Supplementary Note: Sequential Mutations in a Minibinder Against a CBS Domain-Containing Protein

The target was a CBS domain-containing protein from Rhodospirillales.

Target sequence: MLISGVLAYKGHKIYEISPGASLREAASLLLEKNIGAVICSDGSGGIVGILSERDIARAFARMGTDMIALSVADAMSRDVVACAADDHVEEILEIMTETRCRHIPVVKDGEVLGLVSIGDLVKASKRST

Starting binder sequence (the first reference): MSKEFLEKLKKMSDKEIKRELENIKKNGNFKKLKEIIVDALYDDKLDVEEARKIVKFVLEIDEELSQ

In silico complex, binder last:
């Protein structure tokens, strides 16, 4: 099964946030949209990071309530692993396990097509059997 | 150890979360909560639901401190 099939099933809605936004804004967005992560983009067309609920939890563990004043850039994951729409689900699941990434953006020709989670891919792999 | 608190977080309702927030606010004891989260992140035991509850906690604490 291809990543493109996962995107077709879950939808193509993409939520983004500026690396200059506050962690308060990020936390509110994640809860409001009922999502586990957002793509961080500075408006120049590239992905500069991924911010997840785990990143917020980590920031709180390090700084307590002072983390509210941090920016997304201070807490986001900068080492972004991306995949293509024609990649195989099983191969991307292996990459997620090896790198401990729970969310991977799907890109084509420099354009973001979506964001897939390990839960999305596990669900998709079960349907293909 | 911190394993007990993680299991508690998994099972907490919104009402129970607010009660724990009030206890932390009254006692000022964020150190224990911070250690539990660090241990869970280190052991890769913090799942999606637990991360969501911690985000809720952070926003609830911030709202209470901002009055």
């Amino acid at each position: 099964m291809l990543i493109s099939g996962v995107l077709a099933y879950k939808g193509h809605k993409i939520y983004e946030i500026s690396p200059g936004a506050s962690l308060r804004e990020a936390a509110s967005l994640l809860l409001e949209k009922n999502i586990g992560a957002v793509i961080c983009s500075d408006g120049s067309g590239g992905i500069v990071g991924i911010l997840s609920e785990r990143d917020i939890a980590r920031a709180f563990a390090r700084m307590g309530t002072d983390m509210i004043a941090l920016s997304v850039a201070d807490a986001m994951s900068r080492d972004v692993v991306a995949c293509a729409a024609d990649d195989h689900v099983e191969e991307i699941l292996e990459i997620m396990t090896e790198t401990r990434c729970r969310h991977i953006p799907v890109v084509k020709d420099g354009e973001v097509l979506g964001l897939v989670s390990i839960g999305d891919l596990v669900k998709a792999s079960k349907r293909s059997t | 150890m911190s394993k007990e608190f993680l299991e508690k977080l998994k099972k907490m309702s919104d009402k129970e979360i607010k009660r724990e927030l009030e206890n932390i606010k009254k006692n000022g004891n964020f150190k224990k909560l911070k250690e539990i989260i660090v241990d869970a992140l280190y052991d890769d035991k913090l799942d999606v639901e637990e991360a969501r509850k911690i985000v809720k906690f952070v926003l609830e604490i911030d709202e209470e401190l901002s009055q």

All structures and binding outcomes described here were computed from models; none has been measured in an experiment.

1. Round 1 tested V48E, near the start of binder helix 4. The mutation was predicted to improve binding, and V48E was carried into the reference. The starting complex was modelled too uncertainly to assign any contacts to V48. In the new model, E48 sat at the edge of the interface, with only marginal contact to target E53, S117, I118 and G119. A charged side chain may suit such an exposed edge better than a greasy one, although nearby E53 is also acidic and offers no charge attraction.

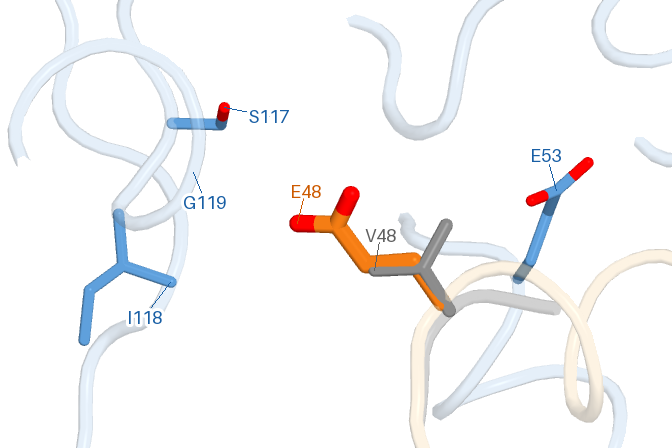
Close-up of V48E, with the old side chain in gray, the new one in orange and target residues E53, S117, I118 and G119 in blue. Here and below, any dashes link polar atoms that lie close in one sampled model; the description keeps to bonds found in a majority of the models.

2. In round 2 the mutation was A51G, in helix 4. Predicted affinity decreased, so the reference kept A51. That alanine had rested its small methyl group against target E53 and R54. With glycine, the modelled interface was no longer certain enough to read contacts from. Glycine has no side chain to fill this spot and makes helices more flexible, which probably explains the loss.

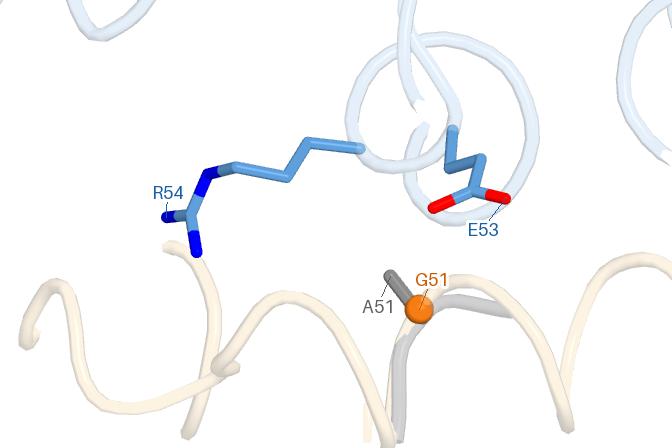
Close-up of A51G, with target residues E53 and R54.

3. Round 3 examined L46V, in the loop before helix 4. It was predicted to impair binding, and L46 was retained. In the reference, the backbone of L46 hydrogen-bonded to target R54; in the valine model, no contact could be assigned with confidence. Valine has the same backbone groups as leucine, so the recorded hydrogen bond does not by itself explain the decrease.

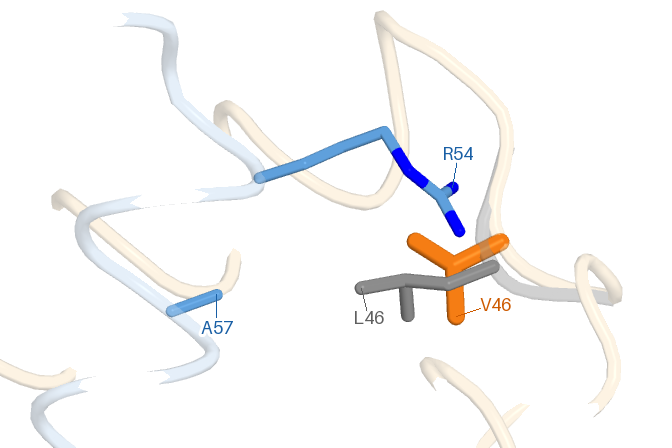
Close-up of L46V, with target residues R54 and A57.

4. Round 4 combined K56R and L65Q, both in helix 4. Predicted affinity was essentially unchanged, and neither mutation was adopted. At position 56, arginine lay against target L31 just as lysine had, keeping both the positive charge and the contact. At position 65, leucine had touched target T65; glutamine kept that contact and added a hydrogen bond to the same residue. Elsewhere, binder A51 lost its contact with target R54. The added polar contact may have been offset by the loss of hydrophobic surface, but the pair was not separated.

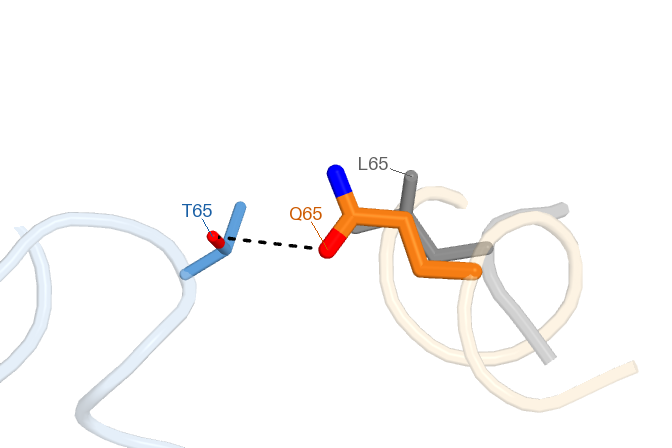
Close-up of L65Q, with target residue T65.

5. Round 5 paired K34I with V38L, both in helix 3. The pair left predicted binding about level with the reference, which stayed as it was. K34 had contacted target A61 and G64, whereas I34 reached only A61. V38 had also lain against A61, and the longer L38 did the same. Extra hydrophobic bulk thus brought no visible new contact here, which is consistent with the flat result.

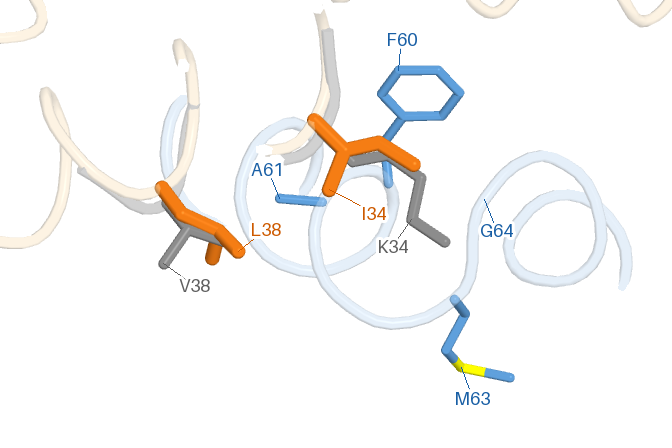
Close-up of K34I and V38L, with target residues F60, A61, M63 and G64.

6. Round 6 joined L41A in helix 3 with R52Y in helix 4. Predicted affinity fell sharply, and both original residues were kept. L41 had packed against target R58. R52 had done more: it contacted L31, N34 and E53, hydrogen-bonded to N34 and formed a salt bridge with E53. No contacts could be assigned with confidence at either position afterwards. Tyrosine carries no positive charge to pair with E53, a likely contributor, but the round cannot divide the loss between the two mutations.

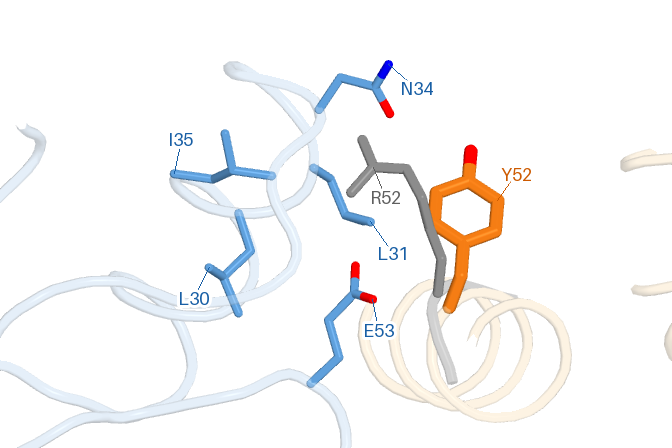
Close-up of R52Y, with target residues L30, L31, N34, I35 and E53.

7. Round 7 introduced I61F, toward the end of helix 4. No clear change in predicted affinity followed, and I61 stayed. The isoleucine had bridged target F60 and T65; the phenylalanine kept T65 but lost F60. Both side chains are hydrophobic, which may be why the position tolerated the swap, yet the larger ring gained no additional contact.

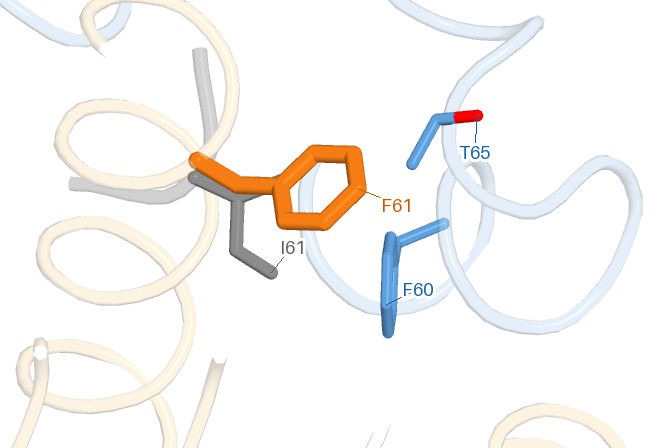
Close-up of I61F, with target residues F60 and T65.

8. Round 8 tried E63K, also near the end of helix 4. This mutation was predicted to improve binding, and K63 entered the reference. Neither the glutamate nor the lysine made a steady contact with the target. The change reversed the charge at this position, but the contacts give no explanation for the gain.

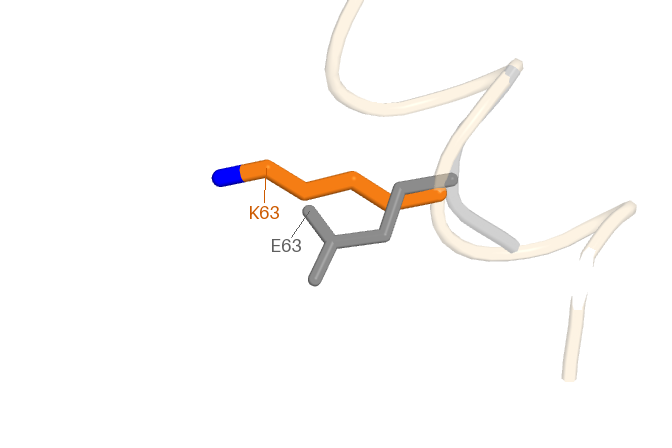
Close-up of E63K, with no target residue close enough to be drawn.

9. Round 9 returned to position 38 in helix 3, with V38A. Predicted affinity increased, and A38 became part of the reference. The valine had packed against target A61, while the smaller alanine made only slight contact with it. Less bulk facing the small A61 may simply fit better, an inference that agrees with the lack of benefit when leucine was tried here alongside K34I.

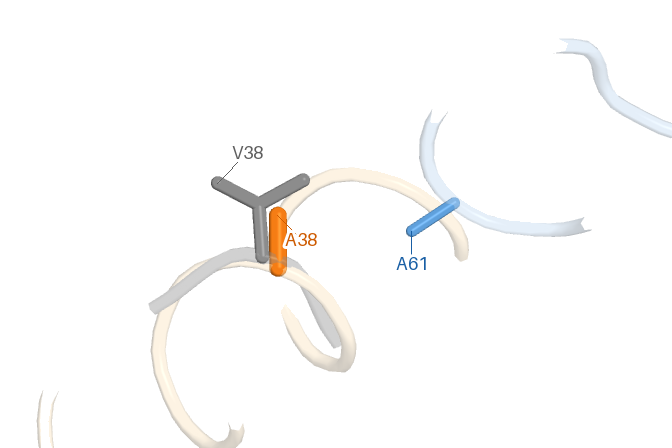
Close-up of V38A, with target residue A61.

10. Round 10 tested K34I alone. Predicted binding was again about the same, and K34 remained. Lysine had lain against target F60, A61 and G64; isoleucine held on to F60 and A61 but not G64. Binder L41 meanwhile gained a contact with target R54. Most of the packing at position 34 survived the loss of charge, which could account for the small effect.

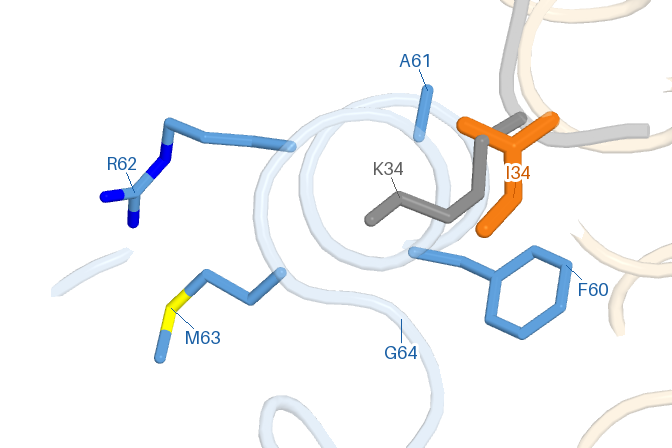
Close-up of K34I, with target residues F60, A61, R62, M63 and G64.

11. Round 11 placed a large aromatic residue in helix 4 with D62W. It made little difference to predicted affinity, and D62 was kept. The aspartate had contacted target R24 and I68 and formed a salt bridge with R24. Tryptophan gave up that salt bridge but spread over L23, R24, A27, M67 and I68. Binder L65 also gained contact with I68, while I61 lost contact with T65. The wider hydrophobic contact may roughly have paid for the lost charge pairing.

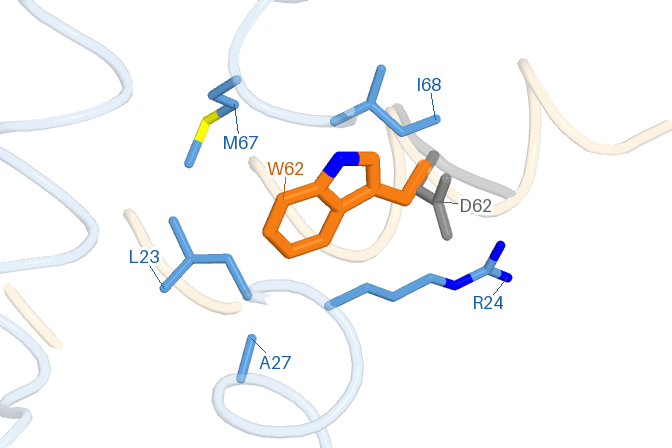
Close-up of D62W, with target residues L23, R24, A27, M67 and I68.

12. Round 12 put tyrosine at two helix 4 positions through E48Y and L59Y. Together they were predicted to impair binding, so E48 and L59 stayed. E48 had been only marginally in contact with E53; Y48 had similarly loose contacts with E53, R102, H103, S117, I118 and G119. L59 had packed against target A27 and L31, whereas Y59 kept L31, lost A27 and met S28. Placing a polar hydroxyl at a position that had held a purely hydrophobic side chain may have cost something at 59, but the two effects were not separated.

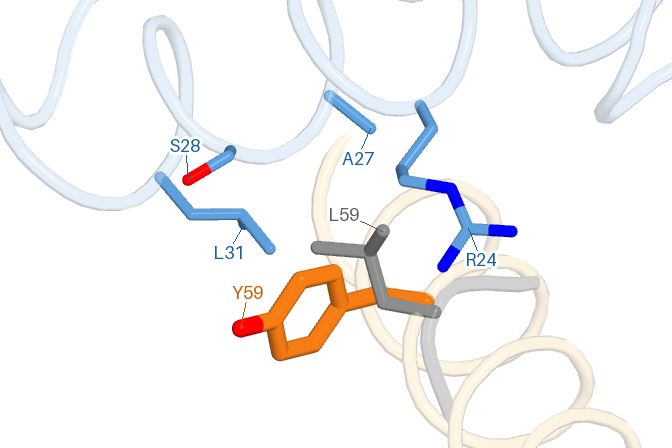
Close-up of L59Y, with target residues R24, A27, S28 and L31.

13. Round 13 combined F30E and K34R, both in helix 3. Predicted affinity rose, and both mutations joined the reference. F30 had only grazed target F60, while E30 packed against it. K34 had contacted F60, A61 and G64; R34 kept these, added M63, and hydrogen-bonded through its side chain to the backbone of F60, A61 and R62. Arginine's capacity for several hydrogen bonds plausibly suits this stretch of exposed backbone, although F30E may have contributed too.

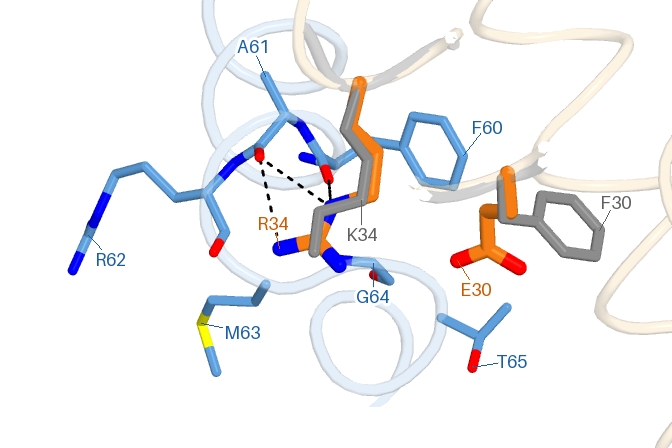
Close-up of F30E and K34R, with target residues F60, A61, R62, M63, G64 and T65.

14. Round 14 repeated A51G in the updated reference. Once more the mutation was predicted to weaken binding, and A51 was retained. The alanine had packed against target E53 and R54; glycine left only a faint contact with E53. The result matches the earlier test and again suggests that the small methyl group, or the helix stability that comes with it, matters here.

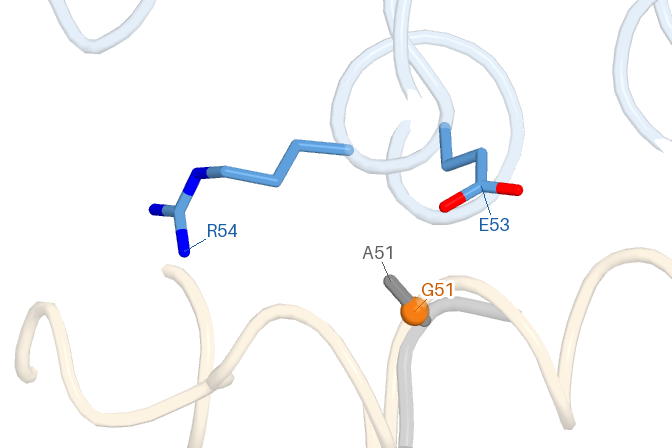
Close-up of A51G in the updated reference, with target residues E53 and R54.

15. Round 15 tested L46I in the loop before helix 4. Predicted affinity decreased, leaving L46 in place. The backbone hydrogen bond from position 46 to target R54 was preserved. Binder L41 gained contacts with R54 and A57, while A51 lost its contact with R54. These shifts do not clearly account for the decrease, but isoleucine now joined valine as an unfavorable substitute for leucine.

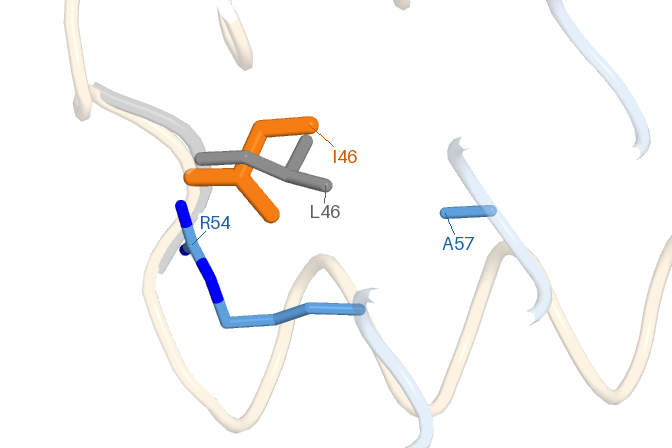
Close-up of L46I, with target residues R54 and A57.

16. Round 16 paired K31E in helix 3 with D62A in helix 4. The combination was predicted to improve binding, and both mutations were adopted. Position 31 had no steady target contact before or after. At position 62, alanine still touched R24 and I68 but lost the aspartate's salt bridge with R24. Elsewhere, binder L41 gained contact with R54, V58 with I56, and L65 with I68. This added packing may have helped, but the gain cannot be assigned to either mutation.

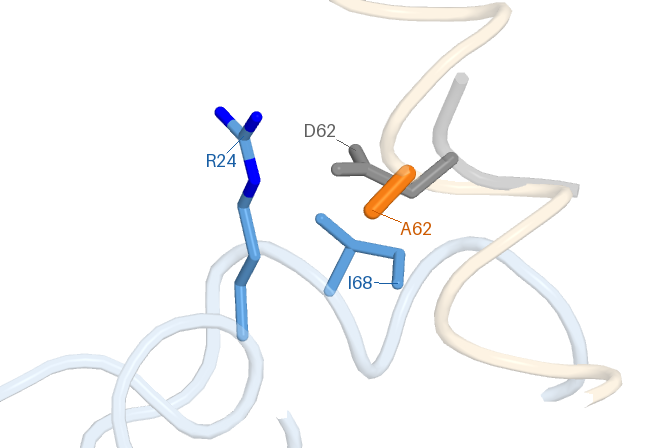
Close-up of D62A, with target residues R24 and I68.

The round 16 design was the overall best, with predicted binding far stronger than that of the starting binder. It carries F30E, K31E, K34R, V38A, V48E, D62A and E63K.

Final binder sequence: MSKEFLEKLKKMSDKEIKRELENIKKNGNEEKLREIIADALYDDKLDEEEARKIVKFVLEIAKELSQ

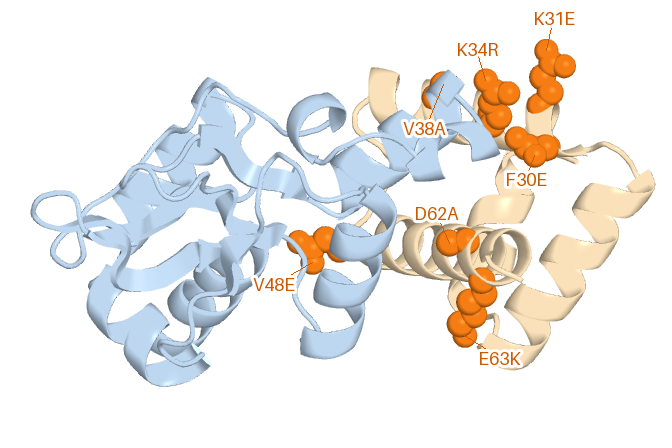
The whole final complex, with the target in pale blue, the binder in pale orange and the side chains that differ from the start as orange spheres.

What this target wants from a binder, according to the predictions, is a hydrophobic core framed by well-placed polar contacts. In the final model, I37, L41, I54, V55, F57, V58, L59, I61 and L65 supply the core, packing among target helix residues that include A27, L31, I56, A57, F60 and I68. Position 61 tolerated a larger hydrophobic residue without benefit. Around this core, R52 pairs with E53 and hydrogen-bonds near N34 and I35, D44 pairs with R102, and R34 hydrogen-bonds to the backbone from F60 to R62. Isoleucine at 34 was merely neutral, so arginine looks preferable there, though it was tested only together with F30E.

Small residues are favored where the helices pass close to the target: alanine at 51, where glycine failed twice, and alanine at 38. Leucine is favored at 46, since both valine and isoleucine lowered predicted affinity. At the edge, glutamate is preferred to valine at 48, and lysine to glutamate at 63, for reasons the contacts do not show. The salt bridge from D62 to R24 appears dispensable, as neither replacement tested there lowered predicted affinity, though alanine was tried only alongside K31E. The combinations to avoid are L41A with R52Y, and tyrosine at both 48 and 59; which member of each pair does the harm remains open.